# Substitutions in a minibinder designed against a metallopeptidase

Target, a metallopeptidase: MIRYEAAPDIERRLKRIIKKLNMSHIDPDRVKGVRSFGSKTKNVIARIHSLNKVMQLALGLDCHYVIEILAENYNRLTKEEQTKILIHELMHIPGNFGGGFRMHRDHVTRRNVEKMYKKFIGEE

Starting binder: MSELEREAEEEVKEFAEKAKTVSPEDFKELFLDVFTAIDHLMLRHEIRNGGVSSEEWDALYSYFDELESLAQELADNGDEKAARFLARFRAEQ

Predicted structure:
Amino acid sequence: MIRYEAAPDIERRLKRIIKKLNMSHIDPDRVKGVRSFGSKTKNVIARIHSLNKVMQLALGLDCHYVIEILAENYNRLTKEEQTKILIHELMHIPGNFGGGFRMHRDHVTRRNVEKMYKKFIGEE
Amino acid sequence: MSELEREAEEEVKEFAEKAKTVSPEDFKELFLDVFTAIDHLMLRHEIRNGGVSSEEWDALYSYFDELESLAQELADNGDEKAARFLARFRAEQ
Repeated sequence: MIRYEAAPDIERRLKRIIKKLNMSHIDPDRVKGVRSFGSKTKNVIARIHSLNKVMQLALGLDCHYVIEILAENYNRLTKEEQTKILIHELMHIPGNFGGGFRMHRDHVTRRNVEKMYKKFIGEE
Repeated sequence: MSELEREAEEEVKEFAEKAKTVSPEDFKELFLDVFTAIDHLMLRHEIRNGGVSSEEWDALYSYFDELESLAQELADNGDEKAARFLARFRAEQ
């Protein structure tokens, strides 16, 4: 059975990335982090979730995104790799911040993770 | 065949083995996890090699098309959960 925890450390890293990279379409207070344990996948490092529109209406909330890190897979990564994964997950969030996801399949979009990482660490 | 390509092939094989018999909610979860696994295997290649153009990268990318083709084949054969999922997935892209 998969077990979940709040991950305020991941939330802090996400906020730093969002602010430093000027991802202005993302509200840093509406991106949450959770950690999961016991997932059987070996190749999924993180998942992105959003609050669907029915729940937004019923609960009186704006859209929120949740980035889940899969602890067994994520914790084996270097800090550089962890940062690149988090940047990559944030890039799934569309410009309208409306609860959909962009699935990045093209060369131009995927090339941007490395460029964004260099900007994040100040080497650009 | 590289290690990353073997991993991607195994992920798509798991979809092929399970997709017909899972619930509609589990179908979405299974498809998206396999898609995410391919995405993250490609990301590992990109990080390791500093780029997105290679024979290995192209081979990994092809598994997105294979995954979608497997789901489409189910839909073509009358699987309603596959048809409904694909319509929504494509509309959201």

Every structure and binding effect described here was predicted by computation, not measured.

Trial 1. Computed against the starting design, the first running best, E7D with E46I was strongly negative for binding. In binder helix 1, the shorter D7 kept a salt bridge to the target's K42 but lost a hydrogen bond to its N43. In helix 2, I46 still packed against the target's R110 but could not pair with its charge. Either loss may have contributed.

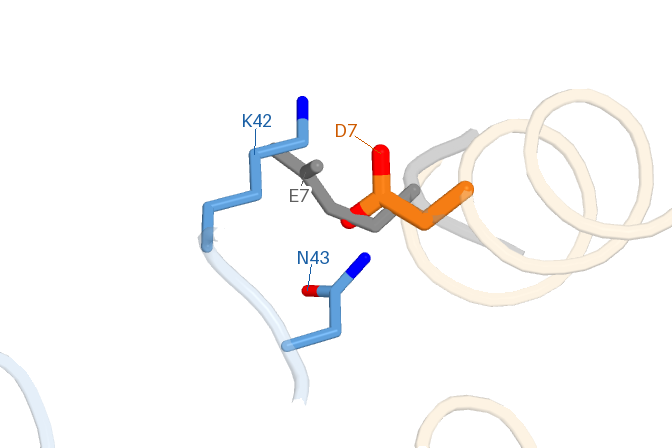
E7D beside target K42 and N43, with the old side chain gray, the new one orange and target residues blue. Throughout, dashed lines are the polar contacts of just the one model drawn; the discussion ignores those that don't recur across predictions.

Trial 2. Against the target, the D33W, D39E, E46Q and V52Y form was predicted to perform far worse than the running best. The substitutions at 33, 39 and 46, all in helix 2, removed salt bridges to the target's R47 and R110. E39 kept its charge but hydrogen-bonded to target H92 in place of H88, suggesting that length mattered too. In the following loop, Y52 lost the valine's contact with target R111.

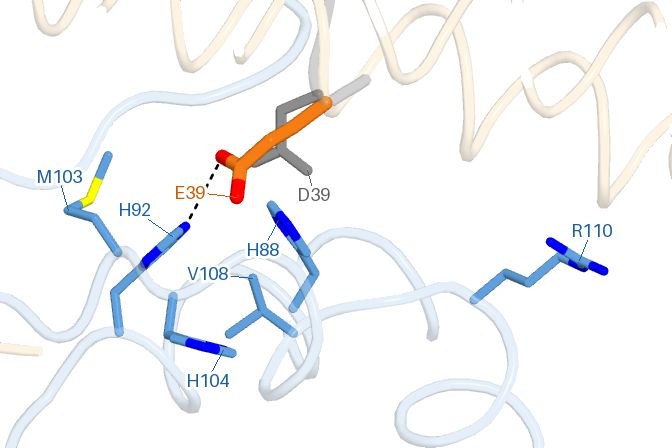
D39E with target H88, H92 and R110.

Trial 3. Introduced into the running best, E7L and A37S produced a predicted loss in binding. L7 gave up the polar contacts with target K42 and N43. In helix 2, S37 only grazed the target's N43, against which alanine had packed. A small nonpolar group may have suited that spot better, although the substitutions were not tested separately.

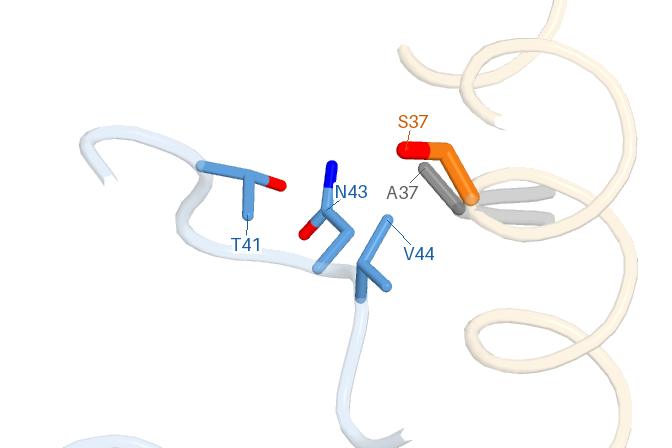
A37S with target T41, N43 and V44.

Trial 4. D39L and E46D in the binder, compared with the running best, produced looser modelled binding. L39 packed on the target's H88 but could form neither aspartate's hydrogen bond to it nor the salt bridge to R110. The shortened D46 scarcely reached that same target arginine, which was probably left short of partners.

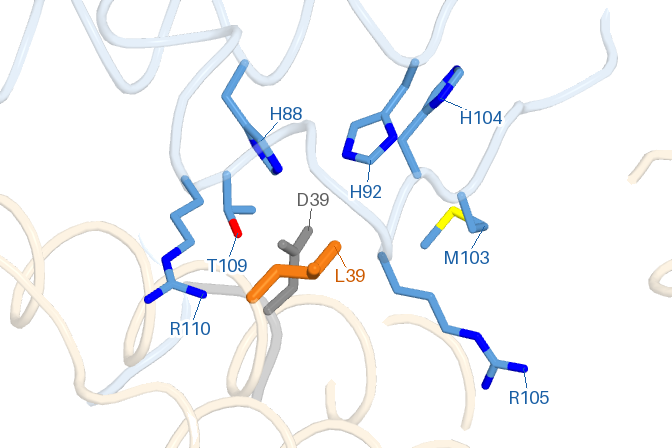
D39L with target H88, H92 and R110.

Trial 5. Computed against the running best, H40Y with W57Y was strongly negative for binding. H40, in helix 2, had linked the target's I45 backbone and E89 through hydrogen bonds. Tyrosine kept the E89 bond and packed more widely, but its backbone partner shifted to target A46. In helix 3, the smaller ring of Y57 lost contact with target H107. Wider packing at 40 apparently did not offset these changes.

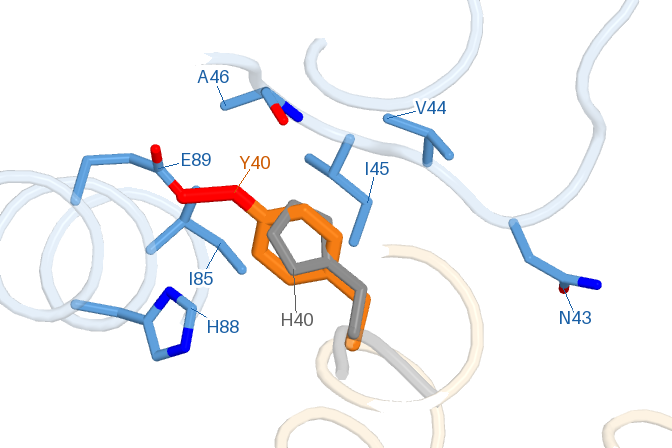
H40Y with target I45, A46, H88 and E89.

Trial 6. Against the target, the E7R, M42F, L43A and E68Q form was predicted to perform worse than the running best. R7 reversed the charge near target K42 and lost that salt bridge. In helix 2, F42 lost methionine's contact with target R110, and A43 no longer reached target I85. Q68, in helix 3, made only glancing contact. Thinner packing along helix 2 was one plausible cause.

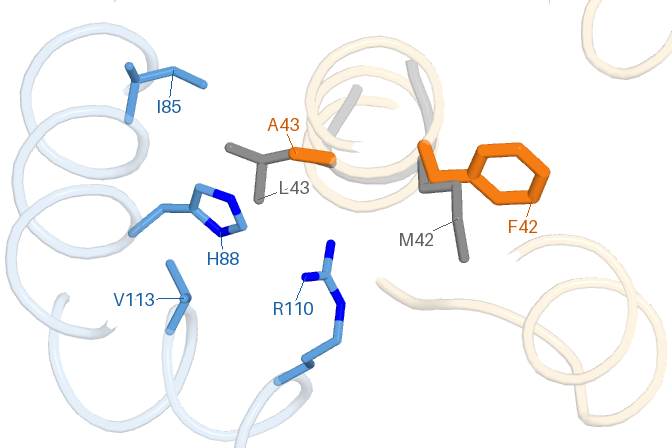
L43A and M42F with target I85, H88, R110 and V113.

Trial 7. Introduced into the running best, R44L and S54E produced a predicted gain in binding. In helix 2, R44 had hardly engaged the target, whereas leucine settled against its I45 and L77, a hydrophobic patch suited to a nonpolar side chain. In helix 3, E54 gained a hydrogen bond to target H107, and elsewhere binder R48 paired with target E81. The credit could not be divided, and both substitutions were carried forward in the new running best.

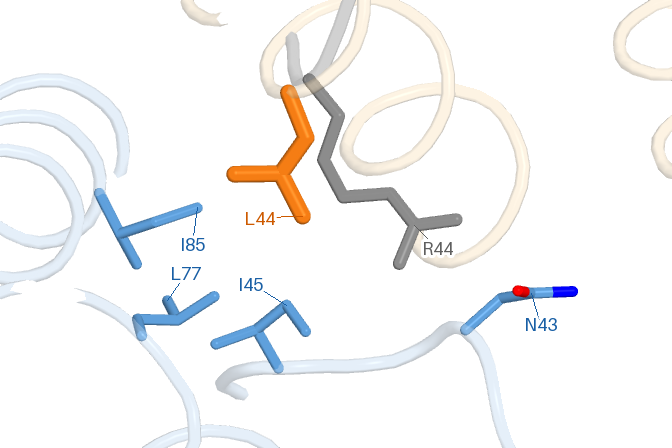
R44L with target I45, L77 and I85.

Trial 8. E10H, F35H, D39V and F64Y in the binder, compared with the running best, produced looser modelled binding. H10 in helix 1 and Y64 in helix 3 made no lasting target contact, while H35 in helix 2 packed on target M103 as phenylalanine had. The clearest change was at V39, which lacked the carboxylate that had engaged target H88 and R110 and so was the likeliest cause.

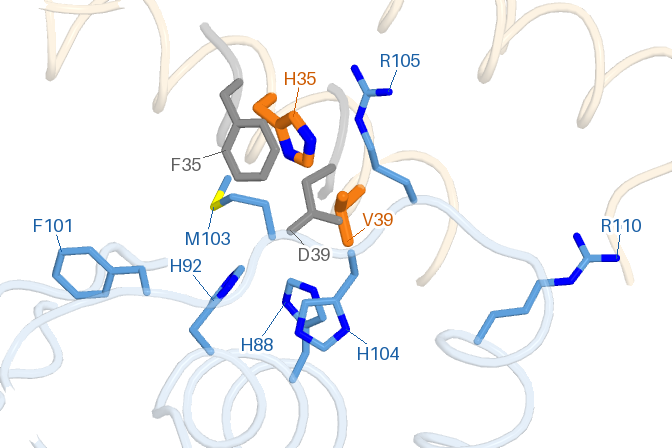
D39V and F35H with target H88, M103 and R110.

Trial 9. Computed against the running best, H40Y with R48M was strongly negative for binding. Y40 again kept the hydrogen bond to target E89 but lost the one to the I45 backbone. At 48 in helix 2, methionine traded a salt bridge with target E81 for packing on E81 and L77. A second large loss with H40Y suggested that tyrosine fitted poorly between histidine's partners.

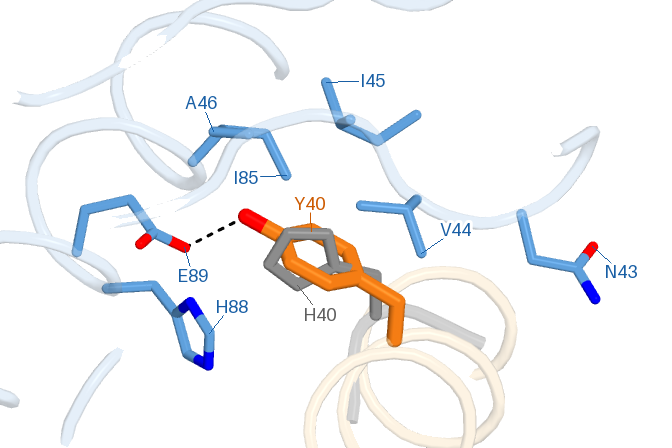
H40Y with target V44, I45, H88 and E89.

Trial 10. Against the target, the D39S and I47Y form was predicted to perform worse than the running best. Short and uncharged, S39 lost the salt bridge to target R110 and only brushed H88. Y47, in helix 2, kept isoleucine's packing on target K84 and extended it to E81, which apparently did not compensate.

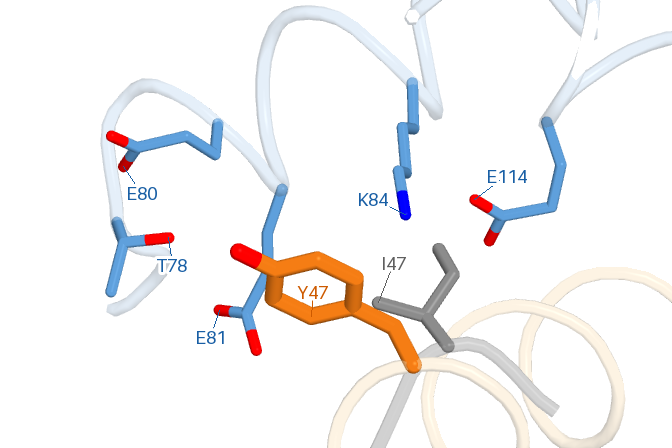
I47Y with target E80, E81 and K84.

Trial 11. Introduced into the running best, E7I, L41Q, M42I and E46Y produced a predicted gain in binding. In helix 2, Q41 kept leucine's packing on target N43 and added a hydrogen bond to its backbone. M42 and E46 had by now only skimmed target R110, but I42 packed against it and Y46 lay across R110, R111 and E114. An aromatic ring can rest on the long stems of such charged residues, which may explain the fit. I7 made little contact, so glutamate there appeared dispensable. All four substitutions were carried forward in the new running best, with their individual shares unknown.

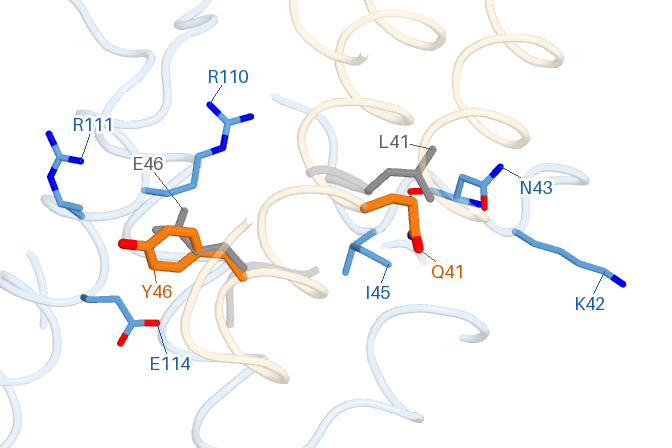
E46Y and L41Q with target N43, R110, R111 and E114.

Trial 12. D33W and L44H in the binder, compared with the running best, produced much looser modelled binding. W33 spread over target T41, V44, R47 and L70 but gave up the R47 salt bridge, although binder E29 formed one instead. Leucine at 44 had packed on target I45, L77, E81 and I85, and the more polar histidine retained only L77. Poorer coverage of that largely hydrophobic patch probably contributed.

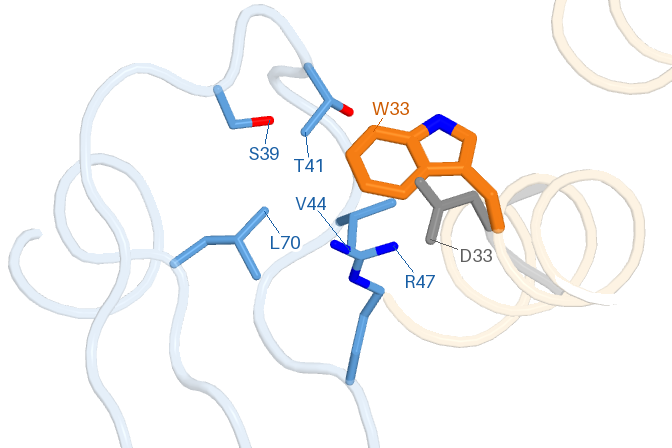
D33W with target T41, V44, R47 and L70.

Trial 13. Computed against the running best, K28F with Q41D was strongly negative for binding. In helix 2, F28 packed on target F101, which lysine had only grazed. D41 stayed against target N43 but lost the backbone hydrogen bond. Leucine had also lacked that bond, so placing a negative charge beside the target's loop may have carried a further cost.

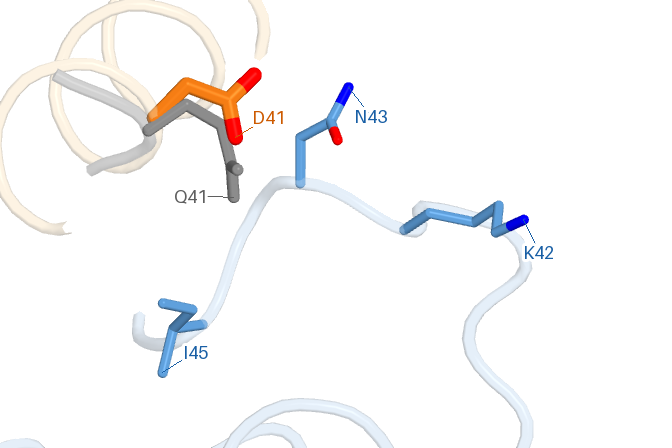
Q41D with target K42, N43 and I45.

Trial 14. Against the target, the H40W, Q41N, F64Y and Q93W form was predicted to perform far worse than the running best. No reliable bound arrangement emerged, so the new contacts were unknown. Besides H40, the replaced residues had engaged the target's N43 (Q41), R105 (F64), and F101 and M103 backbone (the terminal Q93). Tryptophan may have been too bulky for the site at 40.

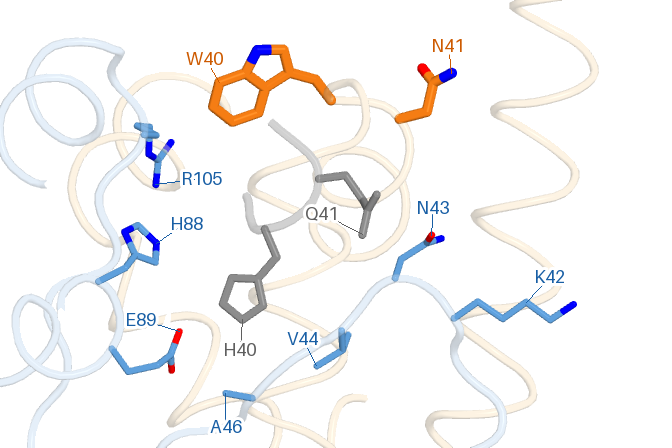
H40W and Q41N laid onto the earlier design's pose, with target N43, H88 and E89.

Trial 15. Introduced into the running best, K28M and F35Y produced no net change in predicted binding and were not kept. M28 had no settled target contact. Y35 remained on target M103, reached H92 and hydrogen-bonded to the H104 backbone, while binder residues 35 and 64 both lost their packing on target R105. The gains and losses may have cancelled.

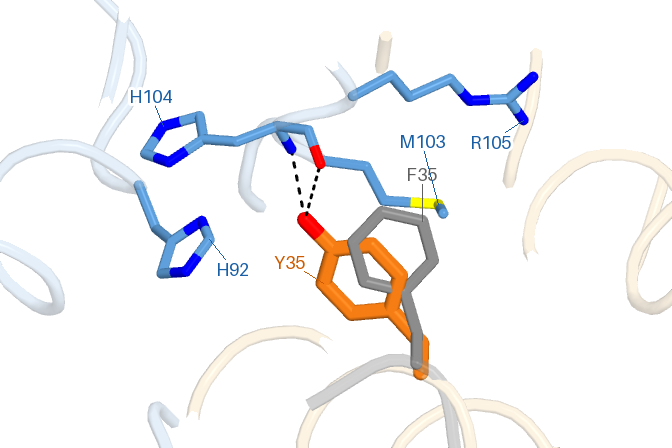
F35Y with target H92, M103, H104 and R105.

Trial 16. A37V, I42T, L44F and I47T in the binder, compared with the running best, produced much looser modelled binding. T42 and T47 exchanged packing on target R110 and K84 for hydrogen bonds, which may be worth little when water competes for them. F44 touched the same residues as leucine, so its contacts did not explain the result. V37 added contact with target V44, while nearby binder Q41 lost its hold on target N43.

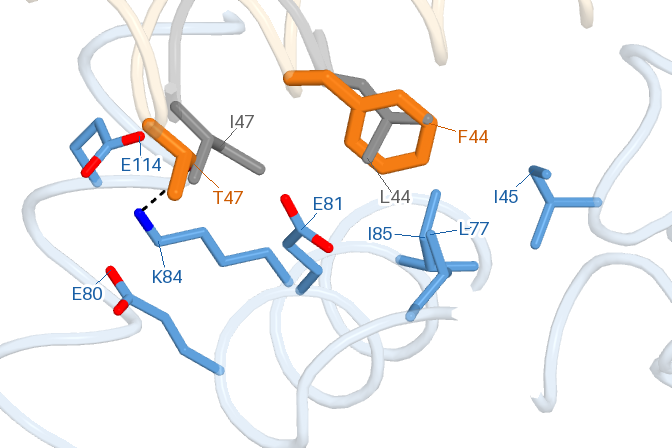
L44F and I47T with target I45, L77, K84 and I85.

Trial 17. Computed against the running best, A37L, H40R, E92Q and Q93H together were strongly negative for binding. The complex could not be modelled with confidence. Binder E92, in helix 4, and Q93 had previously hydrogen-bonded to the backbone of the target loop containing F101. The longer side chains at 37 and 40 may have crowded the target around N43 and E89, but this remained conjecture.

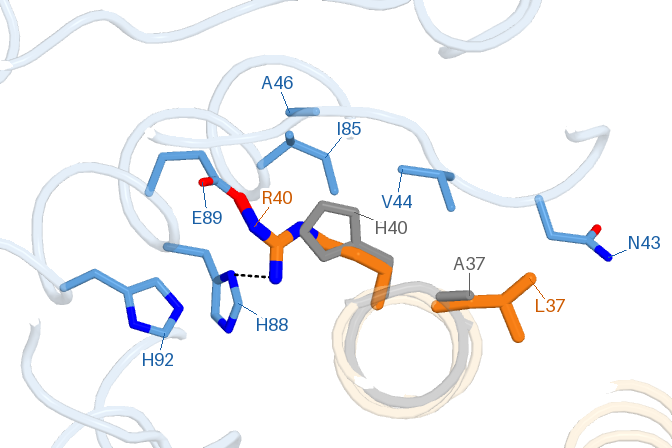
H40R and A37L with target N43, H88 and E89.

Trial 18. Against the target, the A37M, H40W, F64Q and E92F form was predicted to perform far worse than the running best. Again, no dependable placement was found. The original residues at 64 and 92 had contacted target R105 and F101, respectively. Enlarging 37 and 40 together once more accompanied a large loss, consistent with limited room there, though neither change was isolated.

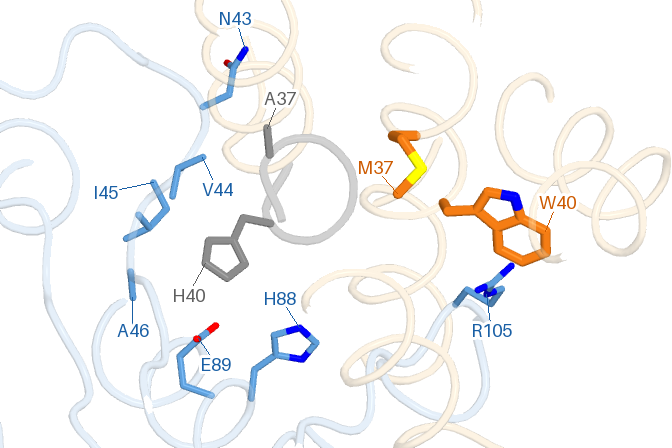
H40W and A37M laid onto the earlier design's pose, with target N43, I45, H88 and E89.

The best design overall came from trial 11. It carried E7I, L41Q, M42I, R44L, E46Y and S54E, had a confidently modelled interface, and was predicted to bind far better than the starting design.

Final binder: MSELERIAEEEVKEFAEKAKTVSPEDFKELFLDVFTAIDHQILLHYIRNGGVSEEEWDALYSYFDELESLAQELADNGDEKAARFLARFRAEQ

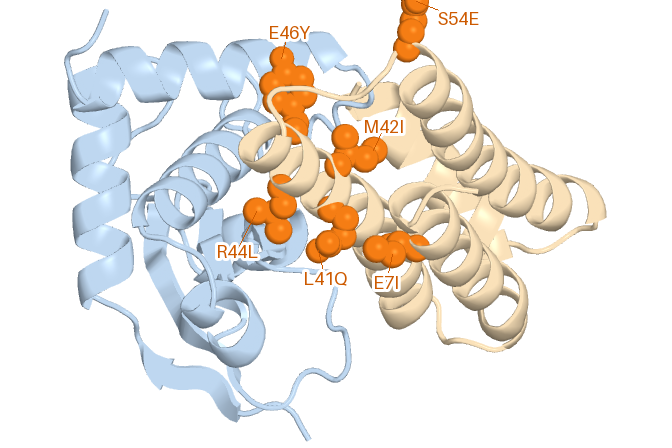
The final complex, with the target pale blue, the binder pale orange and side chains that differ from the start shown as orange spheres.

For this target, the predictions favor an interface carried by binder helix 2, with a precise polar center. Histidine at 40 links the target's I45 backbone and E89, and aspartate at 39 engages its H88 and R110. Every variant that replaced either fared worse, although always alongside other substitutions. Toward the target's N43 and R47, the favored residues are a small alanine at 37, a neutral hydrogen-bonding glutamine at 41 and aspartate at 33.

Beyond that center, the predictions favor packing: leucine at 43 against target I85 and H88, leucine at 44 on the I45 and L77 patch, isoleucines at 42 and 47 against target R110 and K84, and tyrosine at 46 across target R110, R111 and E114. Supporting contacts come from binder R48 with target E81, an aromatic ring at 35 on target M103, binder W57 beside target H107, and helix 3 residues around target R105.

The predictions argue against larger side chains at 37 and 40, loss of the short carboxylate at 39, tryptophan at 33, a negative charge at 41, and polar replacements at 42, 44 and 47. They favor preserving the central polar contacts and improving the packing around them.